Mutating a minibinder against QueH

The target is the bacterial epoxyqueuosine reductase QueH.

Target sequence: MNEKIIVHVCCGVCAITTFRFLEEKFEPIGFWFNPNIHPYEEYKKRLQNAGYVFQKLGRSIEWDMEYSIDKWFSLTTPVAKNKNLRCERCYEIRLEKTAQFASEKGIRFFTTTMFYSVHQNLEAIEKIGNLIAEKYSLNFLPMDLRSYYQKGQEISKNWLVYRQRYCGCLFSELEREGLFNEDIKKR

Starting minibinder sequence: DEESLDDLIEILKIILRYFKSRPVSYIDVARIVKAFADIFDGSDVDDDDAVKELLPEIEAFFERLRR

A model of the two together, with the target as the first chain:
């Protein structure tokens, strides 16, 4: 009988191989909480795609459907031009909610599909996840999923899964459009 | 490391101009404006000055949505 682990799900694509990796030693349960995705039309598209992926995986996912982006903006906007710090606050918001859910369910382990990403600061995610785990008396599981990246992309193409080009937050979208100049001097 | 009031006002102006050319709901914008108002309330800066500078941009955006 494998121990349960709560897995923050940032996107459907990221969950495919993350869950296959985890199910060898755990009973993984997805947890959706992504106030970082804007506007609402993009949020809906990613939410629907995650639902599709989890149906094909045959795995449980819990949906935090409170799309309350005001808290997210309140915490990230004061440092918005500092991409590293902005993203760290974003990681904290999502991982803390995941740990709270795990604690409420009496589940001692949590992790995140963000470890699948080639664009995220994985060292920061691990550090923040461990600090939150200590706060909640839980265990955070860092992962190295780089060897699964190519296979995950192949599966997502075969399943016709929506493939995202950025993390989903408005600040990242503005940067992609050339409308939001990051202040390099504040790094 | 936190943005100044002038920086926050400029960020909100950029967001509003970005959304003027896109199919977004006014609820998205209203929630973002609320978040900025909450930030201004928590600062040492007089939020009346922020409102006076931002209100024309906010009004222009909502006039476009009414078509």
């Amino acid at each position: 009988m494998n121990e349960k682990i709560i897995v923050h799900v940032c996107c459907g694509v990221c969950a495919i191989t993350t869950f296959r990796f985890l199910e060898e030693k755990f009973e993984p349960i997805g947890f959706w909480f992504n106030p970082n995705i804007h506007p609402y039309e993009e949020y809906k598209k990613r939410l629907q795609n995650a639902g599709y992926v989890f149906q094909k995986l045959g795995r449980s996912i819990e949906w935090d459907m409170e799309y309350s982006i005001d808290k997210w903006f309140s915490l990230t906007t004061p440092v918005a031009k500092n991409k590293n710090l902005r993203c760290e606050r974003c990681y904290e918001i999502r991982l803390e909610k995941t740990a709270q859910f795990a604690s409420e369910k009496g589940i001692r382990f949590f992790t995140t599909t963000m470890f699948y990403s080639v664009h995220q600061n994985l060292e920061a995610i691990e550090k923040i996840g461990n600090l939150i785990a200590e706060k909640y008396s839980l265990n955070f599981l860092p992962m190295d999923l780089r060897s699964y990246y190519q296979k995950g992309q192949e599966i997502s193409k075969n399943w016709l899964v929506y493939r995202q080009r950025y993390c989903g937050c408005l600040f990242s979208e503005l940067e992609r459009e050339g409308l939001f100049n990051e202040d390099i001097k504040k790094r | 490391d936190e943005e100044s009031l002038d920086d926050l006002i400029e960020i909100l102006k950029i967001i509003l101009r970005y959304f003027k050319s896109r199919p977004v709901s006014y609820i998205d914008v209203a929630r973002i404006v609320k978040a900025f108002a909450d930030i201004f309330d928590g600062s040492d800066v007089d939020d009346d000055d922020a409102v006076k500078e931002l209100l024309p941009e906010i009004e222009a955006f909502f006039e476009r949505l009414r078509r």

All structures and binding effects here are computed predictions, not laboratory measurements.

The first mutant makes two changes to the binder, Arg22Glu and Ile32Met. Arg22, in a loop, forms a salt bridge with target Glu177, while Ile32, in helix 2, rests on target Phe73. The result is a far poorer predicted binder than the parent, meaning the best design so far, and it has no reliable placement on QueH. Putting a negative charge near Glu177 is a plausible cause, though the methionine may contribute.

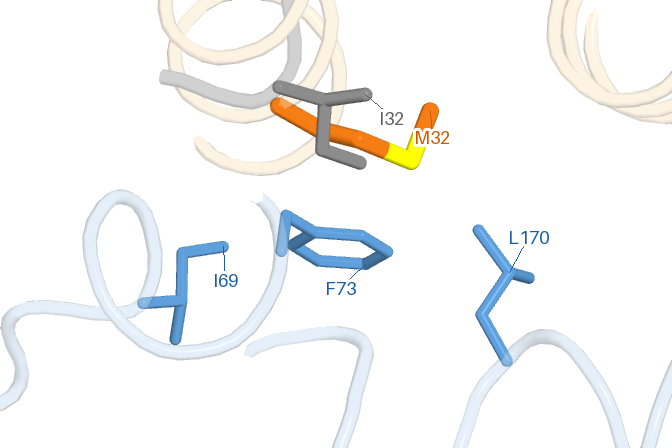
Ile32Met is overlaid on the parent's pose, with the old side chain gray, the new one orange and target Ile69, Phe73 and Leu170 blue. Throughout, dashed lines are the polar contacts of just the one model drawn; the discussion ignores those that don't recur across predictions.

Arg31Lys changes a helix 2 residue that lies against target Ile69. This mutant is a far better predicted binder and becomes the parent. Lysine keeps the Ile69 contact and adds a salt bridge with target Asp70, probably because the shorter side chain places its charge more suitably. Other contacts shift too, with binder Asp7 now pairing with target Lys81.

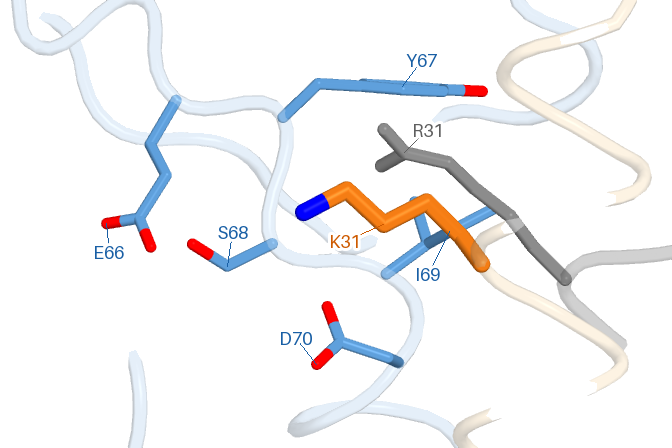
Arg31Lys is shown with target Tyr67, Ile69 and Asp70.

Ala35Gly removes a helix 2 methyl group that touches target Asp70. That makes for a poorer predicted binder, so the alanine stays. Glycine only grazes target Asp70, Phe73 and Ser74. The lost packing, together with glycine's tendency to loosen helices, likely explains the decline.

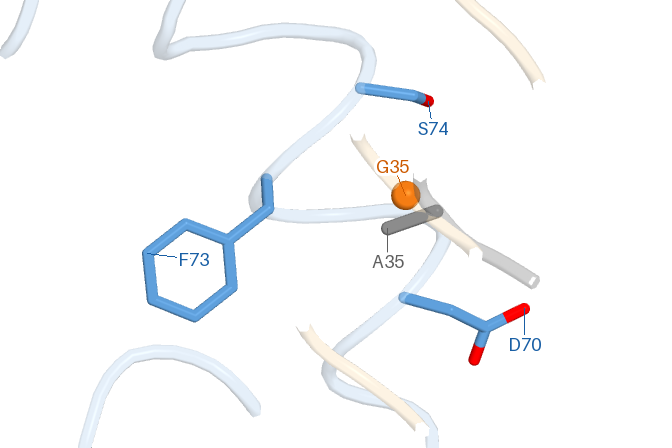
Ala35Gly is shown with target Asp70, Phe73 and Ser74.

Next, Arg22Lys is paired with Ala35Leu. In the parent, Arg22 forms salt bridges with target Glu173 and Glu177, and Ala35 meets target Asp70. The pair gives a much poorer predicted binder, with no convincing bound arrangement. Lysine may not span the glutamates as arginine's broad tip does, or leucine may crowd the interface.

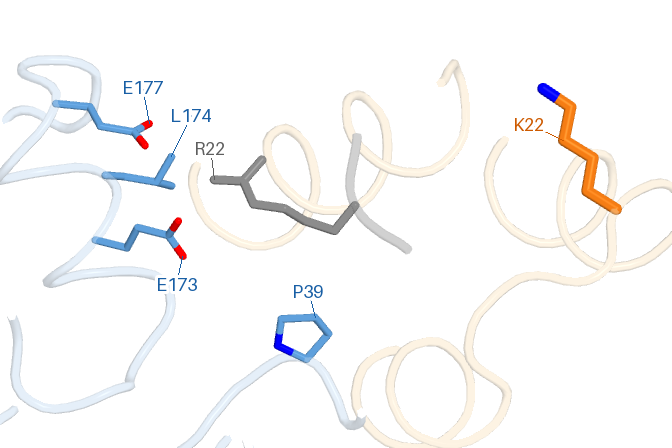
Arg22Lys is overlaid on the parent's pose near target Pro39, Glu173 and Glu177.

Leu8Glu alters a helix 1 residue that only brushes target Thr77 and Pro78. The mutant is a far poorer predicted binder, and its position on the target is uncertain. Such light contacts hardly explain the loss. Perhaps a charge is costly in this partly sheltered spot, or the leucine supports the binder's own fold.

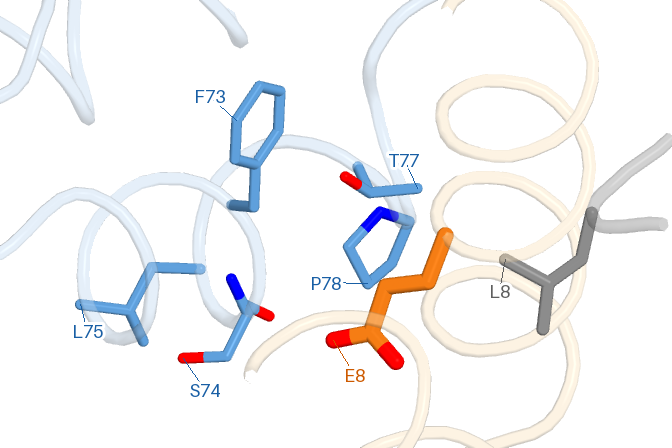
Leu8Glu is overlaid on the parent's pose near target Phe73, Thr77 and Pro78.

Glu3Leu and Ser43Arg both fall in loops. Glu3 lies against target Pro78 and Lys81, hydrogen bonds to their backbones and forms a salt bridge with target Lys186, while Ser43 has no lasting partner. Together they make a better predicted binder, and both are carried forward. Leu3 keeps the packing and the backbone-to-backbone bond with Pro78 but gives up the other polar links, and Arg43 just reaches Pro78. A nonpolar side chain may suit the proline ring and the lysine's hydrocarbon stem, though neither mutation can be credited alone.

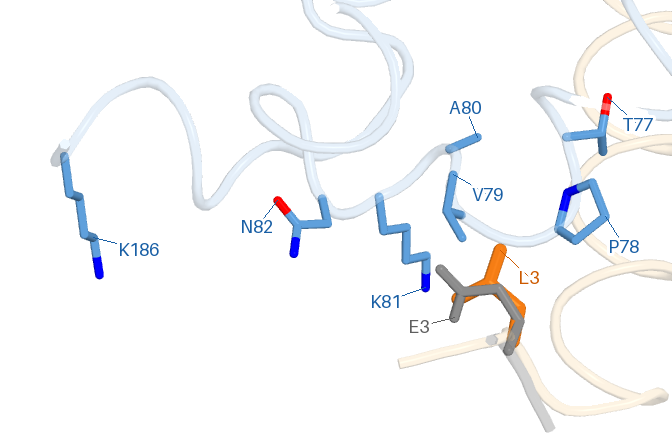
Glu3Leu is shown with target Pro78, Lys81 and Lys186.

Tyr18Lys comes with Lys34Tyr. Tyr18, in helix 1, nestles among target Leu170, Glu173, Leu174 and Leu179 and hydrogen bonds to Glu173. Lys34, in helix 2, forms a salt bridge with target Asp70. This is a far poorer predicted binder, for which no dependable complex emerges. Lysine is probably a poor substitute for a ring among leucines, and tyrosine cannot replace the salt bridge.

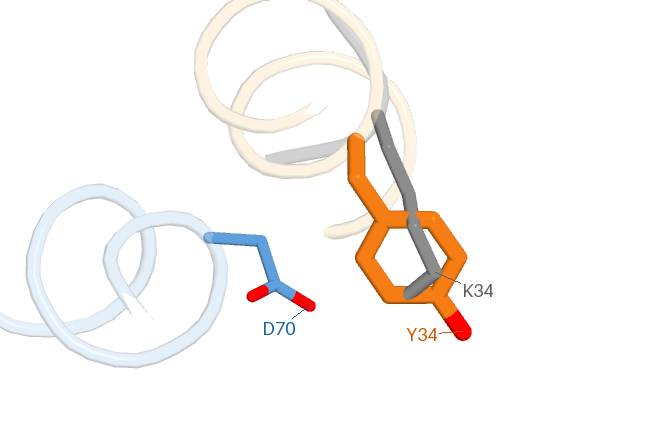
Lys34Tyr is overlaid on the parent's pose near target Asp70.

Ile11Val and Phe36Met change a helix 1 residue touching target Phe180 and a helix 2 residue touching target Thr77, respectively. The mutant is a better predicted binder and takes over as parent. Val11 sits against target Lys81 and Phe171, Met36 makes no consistent contact, and binder Ile15 gains target Phe73 and Thr77. The smaller side chains may let helix 1 settle more snugly, but their separate effects are unknown.

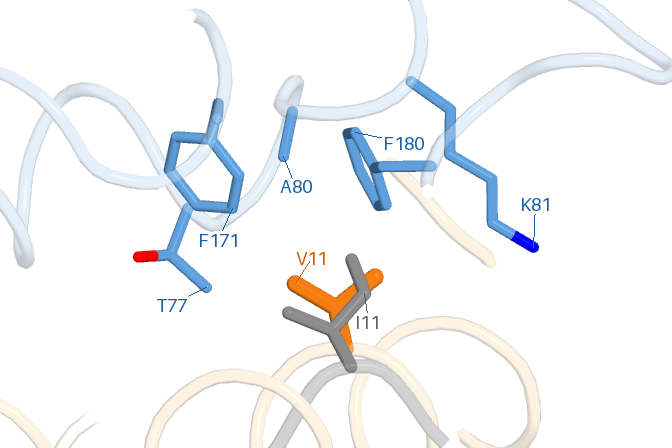
Ile11Val is shown with target Lys81, Phe171 and Phe180.

Leu12Ile is tried with Ile32Glu. Leu12, in helix 1, contacts target Thr77, and Ile32 still rests on target Phe73. A much poorer predicted binder results, without a trustworthy binding position. A carboxylate should be an unfavorable partner for the phenylalanine ring, although the different branching at position 12 could also disturb packing.

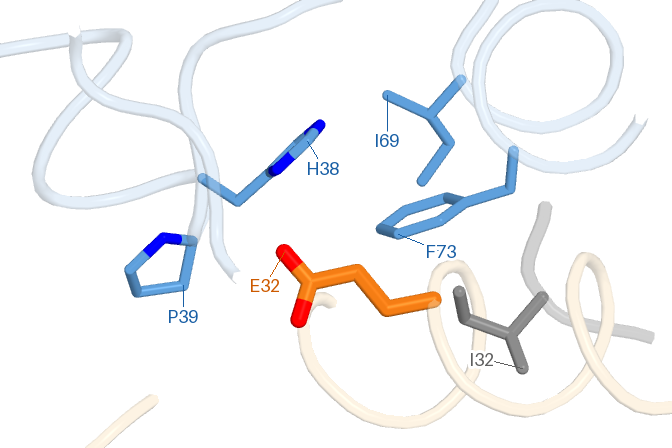
Ile32Glu is shown with target His38, Pro39, Ile69 and Phe73.

Gly42Glu, in a loop, and Ala60Glu, in helix 3, replace residues with no regular target contact. The mutant is a far poorer predicted binder. Neither glutamate engages QueH, yet the salt bridge from binder Asp7 to target Lys81 disappears, along with some helix 1 packing. The effect is presumably indirect, perhaps through loop shape or added negative charge.

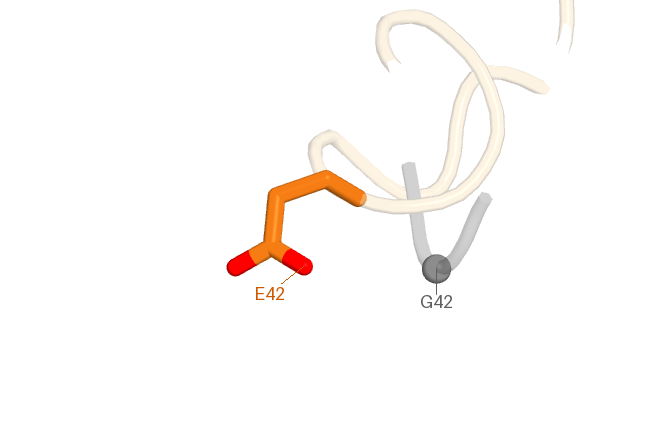
Gly42Glu is shown with no target residue close enough to draw.

Leu3Phe and Lys31Arg revisit earlier sites. Leu3 holds target Pro78 and Lys81. Lys31 lies along target Tyr67, Ile69 and Asp70, bonding to the Tyr67 backbone and pairing with the aspartate. Compared with the parent, this is a far poorer predicted binder. Phe3 touches target Thr77 and Pro78 but loses the backbone hydrogen bond, and Arg31 loses Asp70. That fits the earlier preference for lysine, though the bulky ring may add its own cost.

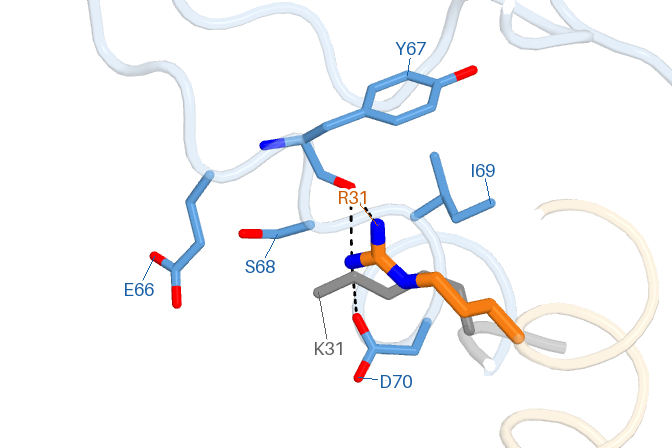
Lys31Arg is shown with target Tyr67, Ile69 and Asp70.

Leu8Asn and Ala35Tyr replace residues that contact target Thr77 and Asp70, respectively. They yield a much poorer predicted binder. Asn8 scarcely reaches the target, while Tyr35 leans on target Asp70 and Phe73 and hydrogen bonds to Thr77. Elsewhere, binder Phe19, Arg22 and Asp28 lose contacts. The tyrosine may wedge the surfaces apart, or position 8 may again be suffering from a polar side chain.

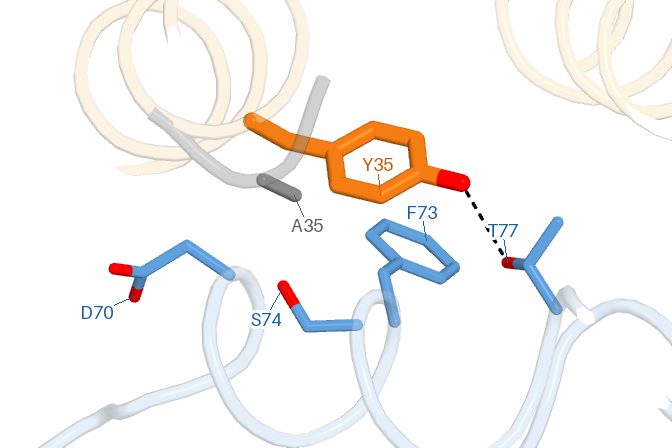
Ala35Tyr is shown with target Asp70, Phe73, Ser74 and Thr77.

Val11Met and Lys31Met change the valine beside target Lys81 and Phe171 and the lysine bonded to target Tyr67 and Asp70. The double mutant is a far poorer predicted binder. The binder shifts on the target, leaving Met11 on target Thr77 and Met31 on target Ile69 and Phe73. Methionine cannot make lysine's salt bridge or donate its hydrogen bond, which probably matters, and its length may also be awkward at position 11.

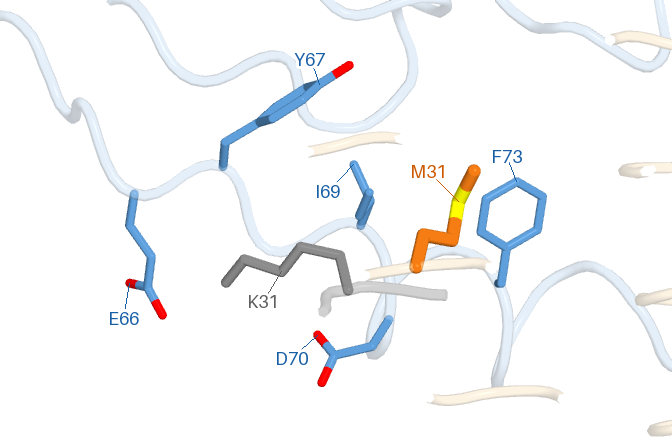
Lys31Met is shown with target Tyr67, Ile69, Asp70 and Phe73.

Ile15Leu and Ile27Leu change shape without changing size. Ile15, in helix 1, fits among target Phe73, Thr77, Leu170 and Phe171, and Ile27, in helix 2, meets target Tyr40 and Tyr67. The outcome is a far poorer predicted binder. Leu27 keeps its tyrosine partners, but Leu15 retains only Phe73. This suggests, without isolating it, that isoleucine's branching matters at position 15.

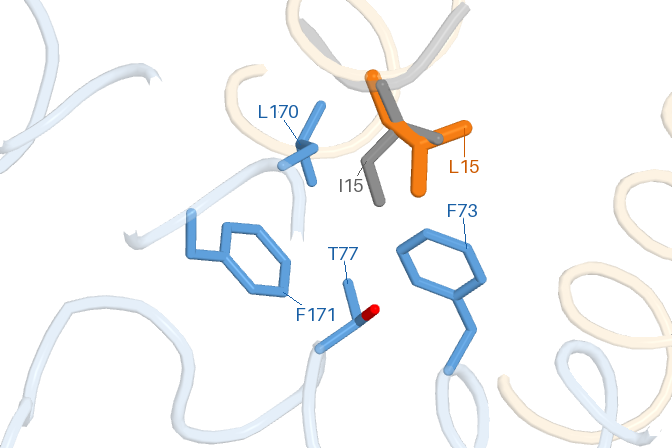
Ile15Leu is shown with target Phe73, Thr77, Leu170 and Phe171.

Leu3Phe returns alongside Tyr18Ile. Leu3 lies against target Pro78 and Lys81, while Tyr18 now contacts target Pro39, Leu170, Glu173 and Leu174, keeping its hydrogen bond to Glu173. This mutant is a far poorer predicted binder and cannot be placed with any certainty. Isoleucine lacks tyrosine's reach and hydroxyl, so hydrophobicity alone may not suffice, though Phe3 could share the blame.

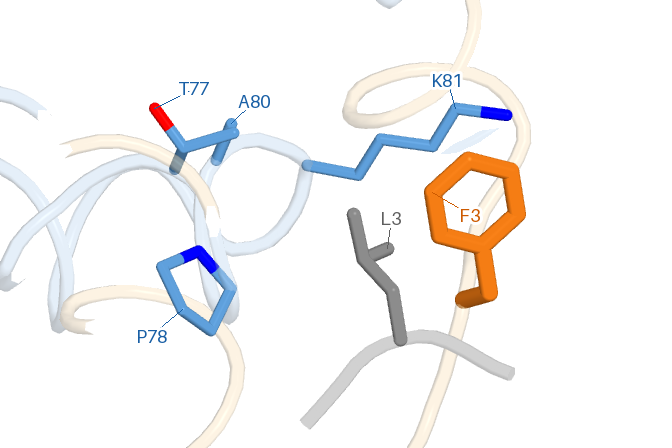
Leu3Phe is overlaid on the parent's pose near target Thr77, Pro78 and Lys81.

The best design overall carries Glu3Leu, Ile11Val, Arg31Lys, Phe36Met and Ser43Arg. It is a far better predicted binder than the starting design, and its interface is modelled with confidence.

Final sequence: DELSLDDLIEVLKIILRYFKSRPVSYIDVAKIVKAMADIFDGRDVDDDDAVKELLPEIEAFFERLRR

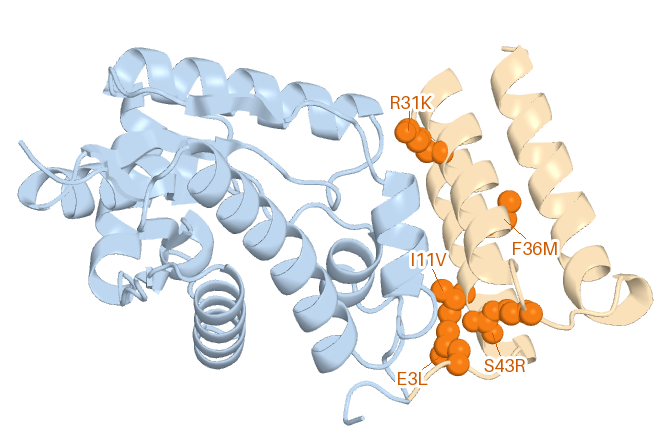
The final complex shows the target in pale blue and the binder in pale orange, with side chains that differ from the start as orange spheres.

The predictions favor a binder with a closely fitted nonpolar center and well-placed polar groups around it. Binder Ile15, Phe19 and Ile32 cover the patch around target Phe73 and Leu170, flanked by leucines at 8 and 12 on target Thr77 and a compact valine at 11 on target Lys81 and Phe171. The clearest preference is lysine at 31, reaching target Asp70 and the Tyr67 backbone. With less direct evidence, the favored design has Tyr18 and a positive Arg22 facing target Glu173, Asp28 hydrogen bonding to target Tyr40 and Tyr67, and Leu3 holding its backbone against that of target Pro78.

The predictions argue against glutamate at binder position 8 and glycine at 35, where alanine fares best. Paired mutations also caution against bulky residues at 35, phenylalanine at 3, leucine at 15, replacing Tyr18, and new negative charges at 22, 32 or even away from the contact surface.